Side-chain changes in an antibody Fv designed against a UPF0261 domain-containing protein

The target is a UPF0261 domain-containing protein from Pseudomonadota, with the sequence: MLAGALDLTTTEVCDLLFDGVLACGPERFDAIAHSQIPYVGSCGALDMVNFGSPATIPVKYADRLFYEHNAQVTLMRTTEQENIEMARWIGEKLNRCEGEVRFLIPEGGFSALDAPGQPFWDEKALQAFIHTLQETVIQTDKRRLVHYPFNINDPQFAQAAVENFKEIAKSPSH

The starting Fv, its heavy (HC) and light (LC) chains each numbered sequentially, is: VH: DVQLKQSGPGLVQPSQSLSITCTVSGFSFSNLGFHWVRQSPGKGLEWLGVIIWLGYTEYNAAFISRLTISKDNSKSQVFFKMNSLQANDTGIYYCGRMFDPPYKGYWGQGTSVTVSS VL: DIQMTQTTSSLSASLGDRVTISCRASQDVGNNVNWYQQKPDGTVKLLIYYASNLASGVPSRFSGSGSGTDYSLTISNLEQEDIATYFCQQREYSPITFGGGTKLEIK

In silico complex, binder last:
Amino acid sequence: MLAGALDLTTTEVCDLLFDGVLACGPERFDAIAHSQIPYVGSCGALDMVNFGSPATIPVKYADRLFYEHNAQVTLMRTTEQENIEMARWIGEKLNRCEGEVRFLIPEGGFSALDAPGQPFWDEKALQAFIHTLQETVIQTDKRRLVHYPFNINDPQFAQAAVENFKEIAKSPSH
Amino acid sequence: DVQLKQSGPGLVQPSQSLSITCTVSGFSFSNLGFHWVRQSPGKGLEWLGVIIWLGYTEYNAAFISRLTISKDNSKSQVFFKMNSLQANDTGIYYCGRMFDPPYKGYWGQGTSVTVSS
Amino acid sequence: DIQMTQTTSSLSASLGDRVTISCRASQDVGNNVNWYQQKPDGTVKLLIYYASNLASGVPSRFSGSGSGTDYSLTISNLEQEDIATYFCQQREYSPITFGGGTKLEIK
Repeated sequence: MLAGALDLTTTEVCDLLFDGVLACGPERFDAIAHSQIPYVGSCGALDMVNFGSPATIPVKYADRLFYEHNAQVTLMRTTEQENIEMARWIGEKLNRCEGEVRFLIPEGGFSALDAPGQPFWDEKALQAFIHTLQETVIQTDKRRLVHYPFNINDPQFAQAAVENFKEIAKSPSH
Repeated sequence: DVQLKQSGPGLVQPSQSLSITCTVSGFSFSNLGFHWVRQSPGKGLEWLGVIIWLGYTEYNAAFISRLTISKDNSKSQVFFKMNSLQANDTGIYYCGRMFDPPYKGYWGQGTSVTVSS
Repeated sequence: DIQMTQTTSSLSASLGDRVTISCRASQDVGNNVNWYQQKPDGTVKLLIYYASNLASGVPSRFSGSGSGTDYSLTISNLEQEDIATYFCQQREYSPITFGGGTKLEIK
């Protein structure tokens, strides 16, 4: 039995929904809902879908924005509409969780590529995710969205994640 | 606005090659994919292929043996070459971006091609 | 290859009418269907993407619907400028394929 989960990089949801190579199963988050363990999650790498070499990319994505990570990994920037879809999917899963849940939102971007001046920075897509998640998640004393002005990779965000986890793993009485 | 302007010959002899240049303006060229589509009286609209940002191509299998799509990023140009034309290759050839969020779909003005003796 | 069928090749209607153009895919294409308008001069414009989303700059009298194998384009309040041929396109599977087109005329 796990004492809690710290789950900051959820890119497998992108890949499940949009044909990426690191797709999770549709049961992602269901173990958290069943066990009711303390959970801290975030949006790490939701700005991107992971593909193999360019030859493996489905033709339906041919017109998209790509970044070549290396010869075997090509990344695709998720769109505004795809961020809406991801946020709804994740939010509905979080609503099934009755234990202590904190989902941390890095308003400075979801990856190193998703920061001002970087190739995947897309403020409209970022805001679409945030607004849709806020609309979808039913917040309670136990289930909360927490916003930070940092990028997911900033030391301040990592510190915030650890502090949130300590708070909910110790029992919510204070 | 993005614009795609096409150039190339309108009359082609049987068994000759067709070359069309599509010049793109109004947008960053190097990270974009471009499609080629033709329209003919007997077969309507047919997708011929696409070239994506690193120069990787995908072709409709019906055309792969005689079609080459390439690009020159420094000139913002996409090139279409099809060999061994016959009369049933007569039609209007378009370059374009069919759909690309956050972008609109854009098609060139078309190149009318007649294959006759 | 996925066949896209527009059984109506030509349609005549009056200004102000509502018209609906149908398109059937030979298998489920996951709503990855676009609609295009080709004007008599040959210019082609995207109207609808992903079955139901209105493309940027397209009048709201255009709408798309459908799922699975059955899709439609609706034009409400028909205007003179809507004289064109309308094509559906599936983009889910390679090769990308188009319907045969529906020519719309104003009587």

All structures and shifts in binding described here are computational predictions, not measurements.

1. The first candidate carries HC M98->D in CDR-H3, where the methionine only grazes target D63. The change is predicted to be neutral, so the starting Fv remains the working design. The aspartate brings a like charge close to D63, while HC R97 gains packing against that residue and may offset the repulsion.

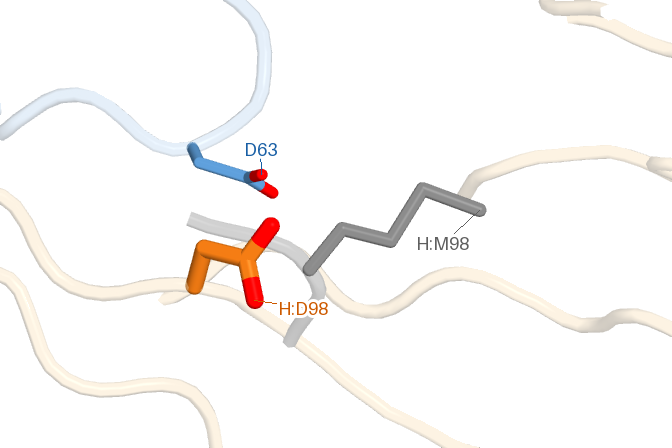
HC M98->D beside target D63, with the old binder laid onto the new pose; old side chains are gray, new ones orange and target residues blue. In every panel, a dashed line is a polar contact in that particular model; the text goes by what most predictions agree on, which may be fewer bonds.

2. HC Y56->S replaces a CDR-H2 ring that rests on target P54 and A55. The prediction is again neutral, and the tyrosine stays. Serine reaches only P54, but HC L54 now also meets P54 and LC I96 meets target V59, which may compensate for the lost ring.

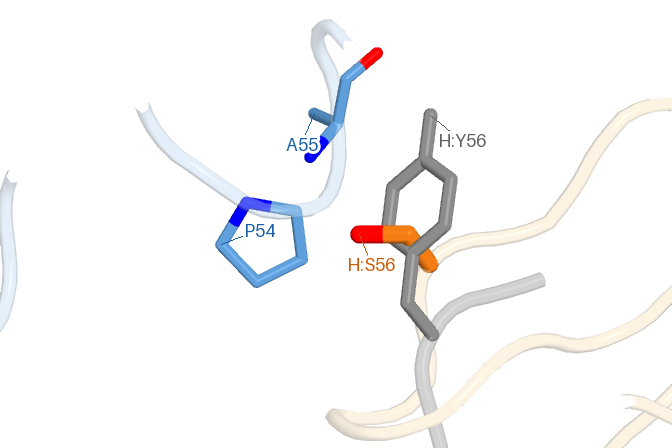
HC Y56->S with target P54 and A55.

3. This candidate combines HC L54->Y, HC D100->Y and LC R91->H. The leucine lies against target E68, the aspartate brushes target D63 and R64, and the arginine forms a salt bridge with D63. The set is predicted to be strongly deleterious and is dropped. No reliable pose emerges, so new contacts cannot be assigned. Added bulk and the loss of a positive charge are both plausible causes.

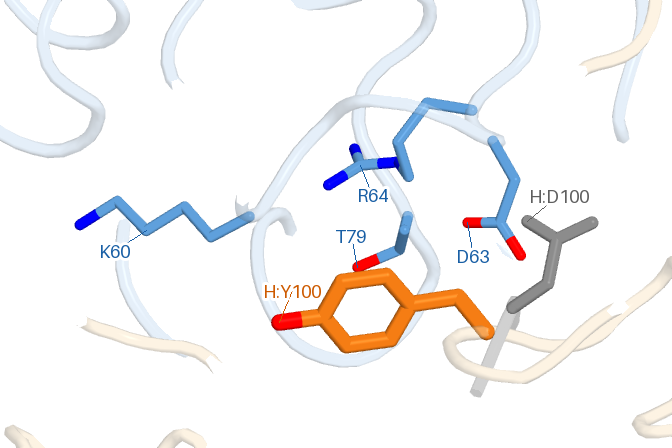
HC D100->Y with target K60, D63, R64 and T79.

4. HC H35->Y and LC R91->D alter a hydrogen-bond partner and a salt-bridge partner of target D63, while HC L54->Y alters a contact with target E68. The predicted effect is strongly deleterious, and none is kept. The complex cannot be modelled with confidence. An acid in place of arginine could repel D63, although this candidate also shares HC Y54 with the previous one.

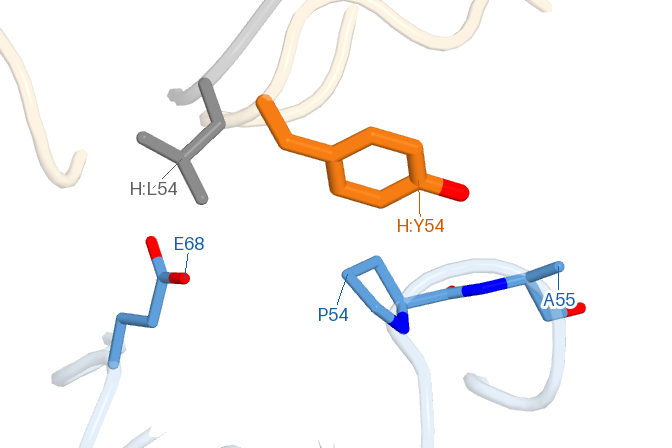
HC L54->Y with target P54, A55 and E68.

5. Next come HC N31->Y, G33->P and L54->V. In CDR-H1, N31 skims target R64 and L65, and G33 skims target A62 and D63; L54 contacts target E68. Together they are predicted to be deleterious and are set aside. The tyrosine settles on L65, the proline on A62 and D63, and the valine on target P54 instead of E68. These contacts do not explain the decline, though proline may strain the loop.

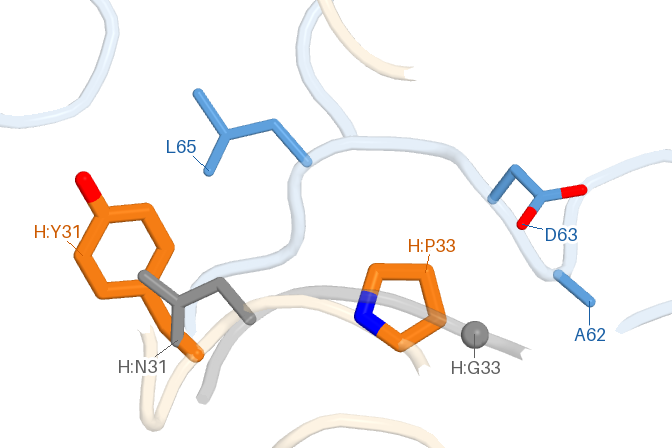
HC N31->Y and G33->P with target A62, D63 and L65.

6. HC G33->N accompanies HC I52->W and LC S94->V. The glycine lies at the fringe of target A62 and D63, the isoleucine sits on A62, and the serine on target V59. This combination is predicted to be neutral and is not adopted. Asparagine hydrogen-bonds to the A62 backbone, tryptophan spreads over target P54, I57, A62 and F66, and valine keeps V59. HC W53 and L54 also reach P54, but HC W47 leaves V59 and HC V50 leaves A62, so gains and losses may cancel.

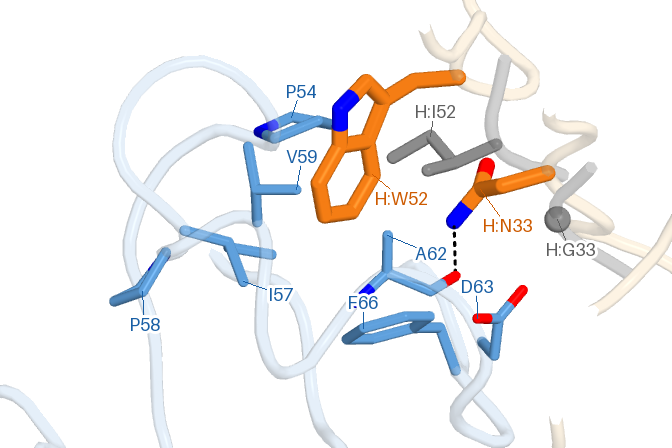
HC I52->W and G33->N with target P54, I57, V59, A62 and F66.

7. HC W53->F shrinks a ring lying on target F66 and E68, and LC R91->N removes the salt bridge to target D63. With a neutral prediction, the working design stands. Phenylalanine contacts F66 and target T74, while asparagine takes over packing on target K60 from LC E92. HC R97, HC P102 and LC I96 gain contact with target D63, T79 and V59, respectively. The salt bridge thus seems dispensable in this setting.

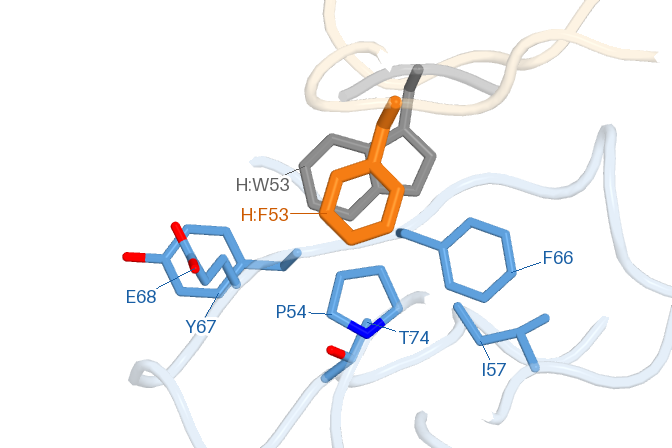
HC W53->F with target F66, Y67, E68 and T74.

8. HC G33->N returns, now with HC P101->Y and LC Y93->L. The glycine is marginally in contact with target A62 and D63, the proline rests on target T79, and the tyrosine grazes target V59. The candidate is predicted to be strongly deleterious and is discarded. It yields no dependable pose. Since HC N33 was tolerated in candidate 6, suspicion falls more on the other changes, either of which could reshape a CDR3 loop.

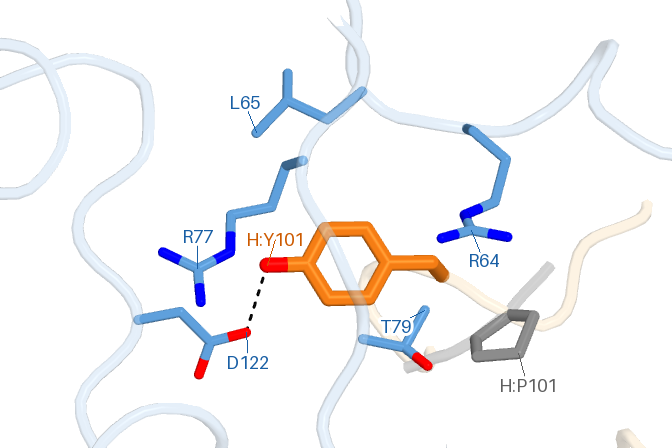
HC P101->Y with target R64, L65, R77, T79 and D122.

9. Here the changes are HC H35->K, V50->S and F99->T. The histidine hydrogen-bonds to target D63, the valine covers target A62, and the phenylalanine only brushes D63. A strongly deleterious effect is predicted, leaving the working design as it was. The binding mode is uncertain. Lysine complements D63 in charge but may not reproduce the histidine's geometry, and the other changes remove hydrophobic bulk.

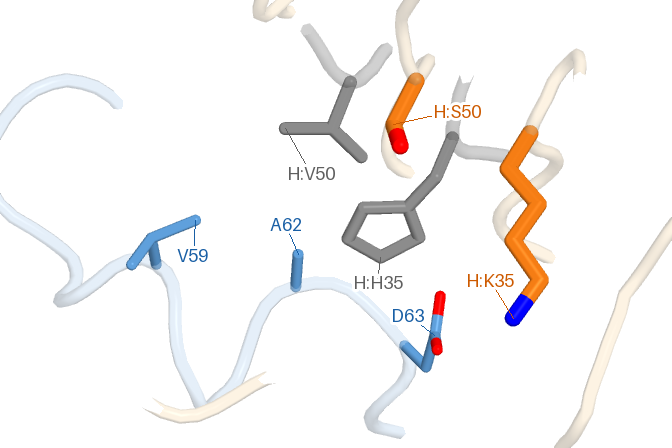
HC H35->K and V50->S with target V59, A62 and D63.

10. HC W53->F, at the contact with target F66 and E68, is joined by HC T57->V and LC I96->L, where neither original residue steadily touches the target. The set is predicted to be beneficial and becomes the working design. Phenylalanine lies across the target strand residues F66, Y67, E68 and T74, and leucine reaches target V59; the valine makes no stable contact. Better nonpolar fit at both patches is a likely reason, although no single change can be credited.

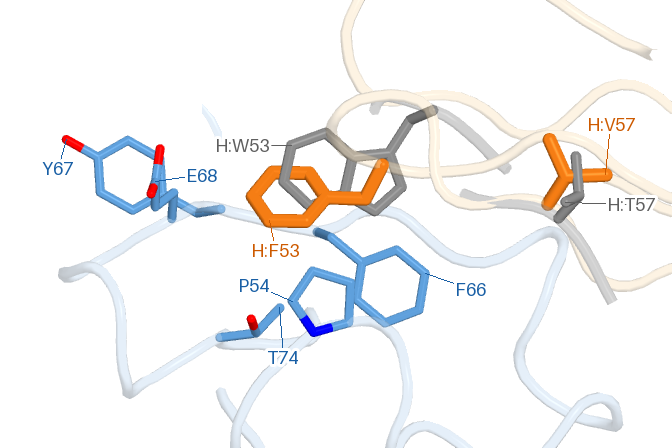
HC W53->F and T57->V with target P54, F66, Y67, E68 and T74.

11. LC L96->Y replaces the CDR-L3 leucine that now contacts target V59. Alone, it is predicted to be strongly deleterious, and leucine is retained. Tyrosine keeps that contact and hydrogen-bonds to the backbone of target V59 and K60. HC M98 gains a backbone hydrogen bond to target D63, and HC F99 meets target R64 and T79. However, HC W47 loses V59 and HC F53 loses target Y67 and E68. The larger ring probably shifts the pose at a cost the new bonds cannot repay.

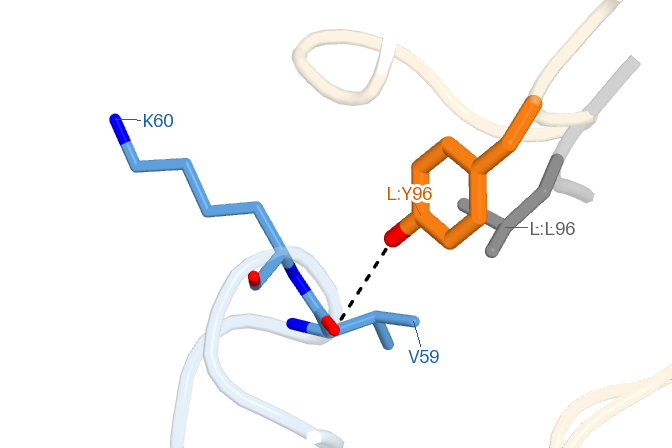
LC L96->Y with target V59 and K60.

12. LC R91->N and E92->I remove salt bridges to target D63 and K60, respectively, while HC L32->M alters a residue without steady target contact. The prediction is deleterious, and the changes are not retained. Both new LC residues lie against K60, N91 adding a backbone hydrogen bond, and the methionine stays clear of the target. HC I52, M98 and F99 gain contacts, but HC H35 loses its bond to D63 and LC S94 leaves target V59. Given candidate 7, the cumulative loss of polar pairings is a likelier cause than R91->N alone.

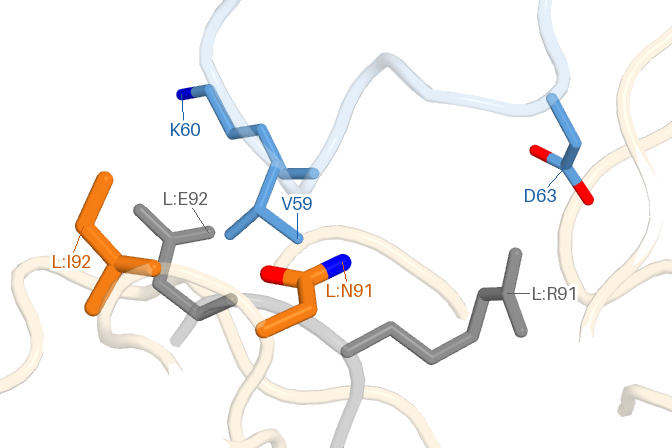
LC R91->N and E92->I with target V59, K60 and D63.

13. HC G33->A adds a methyl group where glycine scarcely reaches target A62 and D63. This change is predicted to be beneficial and enters the working design. Alanine packs against D63, probably filling a small gap and perhaps steadying CDR-H1. Proline also reached D63 in candidate 5, but with a more constrained backbone and other changes alongside.

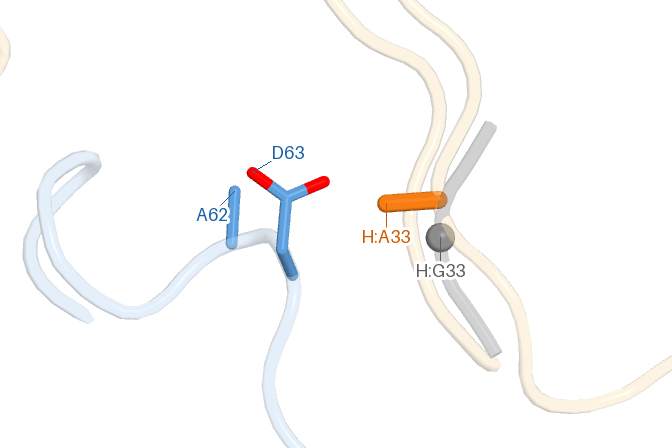
HC G33->A with target A62 and D63.

14. HC M98->D is tested on this background, where methionine still only grazes target D63. Once more it is predicted to be neutral, and methionine stays. The aspartate is equally peripheral, which probably explains why its charge matters little.

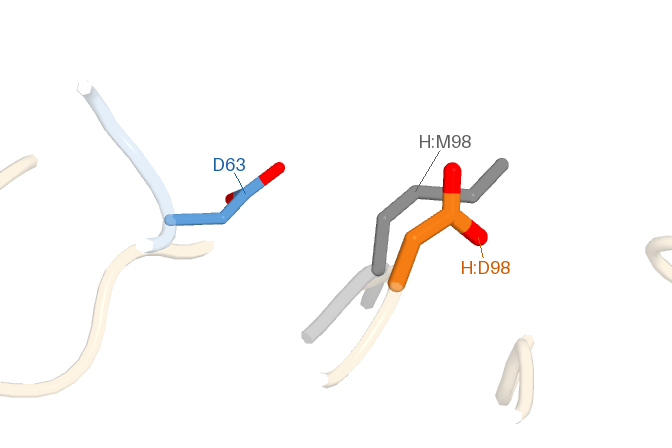
HC M98->D with target D63.

15. HC S30->A removes a hydroxyl from a CDR-H1 position with no steady target contact. The predicted effect is neutral, so serine is kept. Alanine does not engage the target either, suggesting that the hydroxyl contributes little.

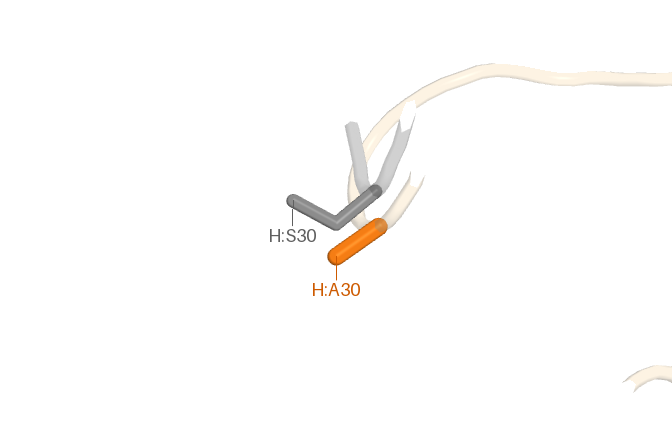
HC S30->A, with no target residue near enough to draw.

16. HC L32->A in CDR-H1 and LC A55->G in CDR-L2 shorten residues that make no stable target contact. The pair is predicted to be beneficial and is carried forward. Neither new residue engages the target, yet HC N31 and F99 now pack on target L65, and HC D100 forms a backbone-to-backbone hydrogen bond with target D63. Reduced bulk may let the loops settle closer, though the two contributions cannot be separated.

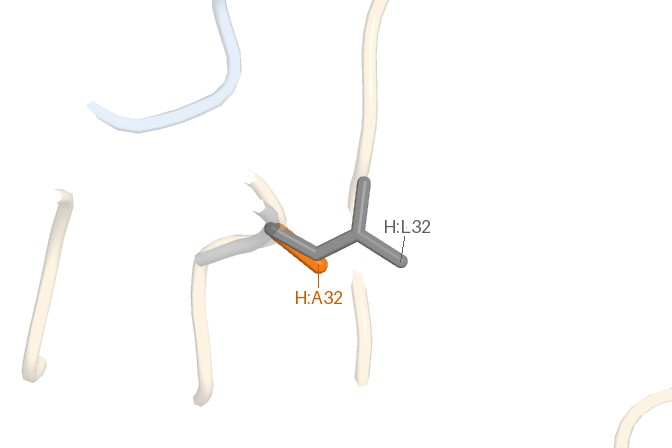
HC L32->A, with no target residue near enough to draw.

17. HC S30->A and M98->D are combined with LC G30->D. Neither position 30 steadily contacts the target, but the methionine now packs against target D63. The combination is predicted to be deleterious and is not adopted. Both new residues at position 30 remain out of contact, while HC D98 brings like charge near D63. HC A33 loses D63, and HC N31 and F99 lose target L65. An acid tolerated earlier may be costly in the closer interface, but an effect of the other changes cannot be excluded.

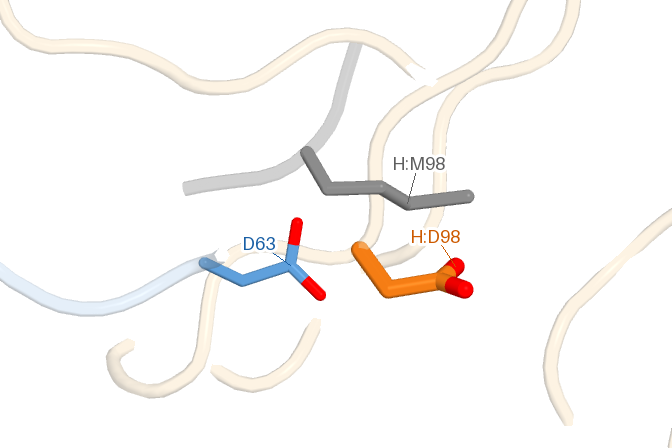
HC M98->D with target D63.

The best design overall is candidate 16, which carries HC L32->A, G33->A, W53->F and T57->V with LC A55->G and I96->L. Its interface is modelled with confidence, and it is predicted to bind far better than the starting Fv. Its sequence is: VH: DVQLKQSGPGLVQPSQSLSITCTVSGFSFSNAAFHWVRQSPGKGLEWLGVIIFLGYVEYNAAFISRLTISKDNSKSQVFFKMNSLQANDTGIYYCGRMFDPPYKGYWGQGTSVTVSS VL: DIQMTQTTSSLSASLGDRVTISCRASQDVGNNVNWYQQKPDGTVKLLIYYASNLGSGVPSRFSGSGSGTDYSLTISNLEQEDIATYFCQQREYSPLTFGGGTKLEIK

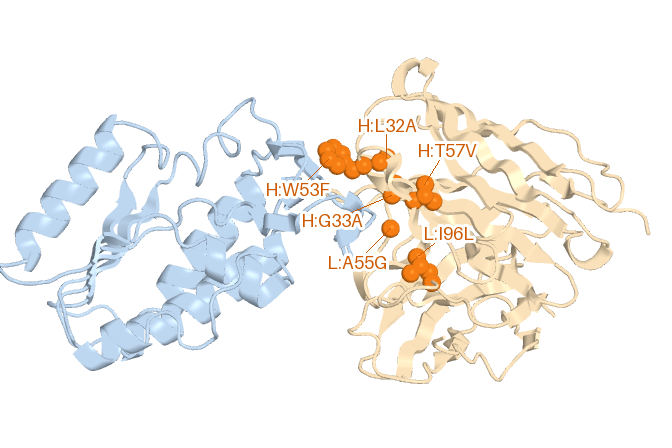
The final complex, with the target pale blue, the binder pale orange and side chains that differ from the start as orange spheres.

The predictions favor a binder centered on target D63. This residue takes hydrogen bonds from HC H35 and Y103, a salt bridge from LC R91 and packing from HC M98 and a small side chain at HC 33, ideally alanine among those tried. The HC D100 backbone bonds to target D63 and L65, with HC N31 and F99 covering L65. Target K60 is matched by an acid at LC 92.

Around this polar center, the predictions favor moderate nonpolar side chains: phenylalanine at HC 53 across target F66, Y67, E68 and T74, aliphatic residues at HC 50 and 52 over target A62, and leucine at LC 96 beside HC W47 on target V59. Small residues at HC 32 and LC 55 are favored as a pair. The clearest thing to avoid is tyrosine at LC 96. Replacing HC H35 or P101, placing tyrosine at HC 54, removing both LC salt bridges and bringing an acid near a closely packed D63 also look unfavorable, although that evidence comes only from combined changes.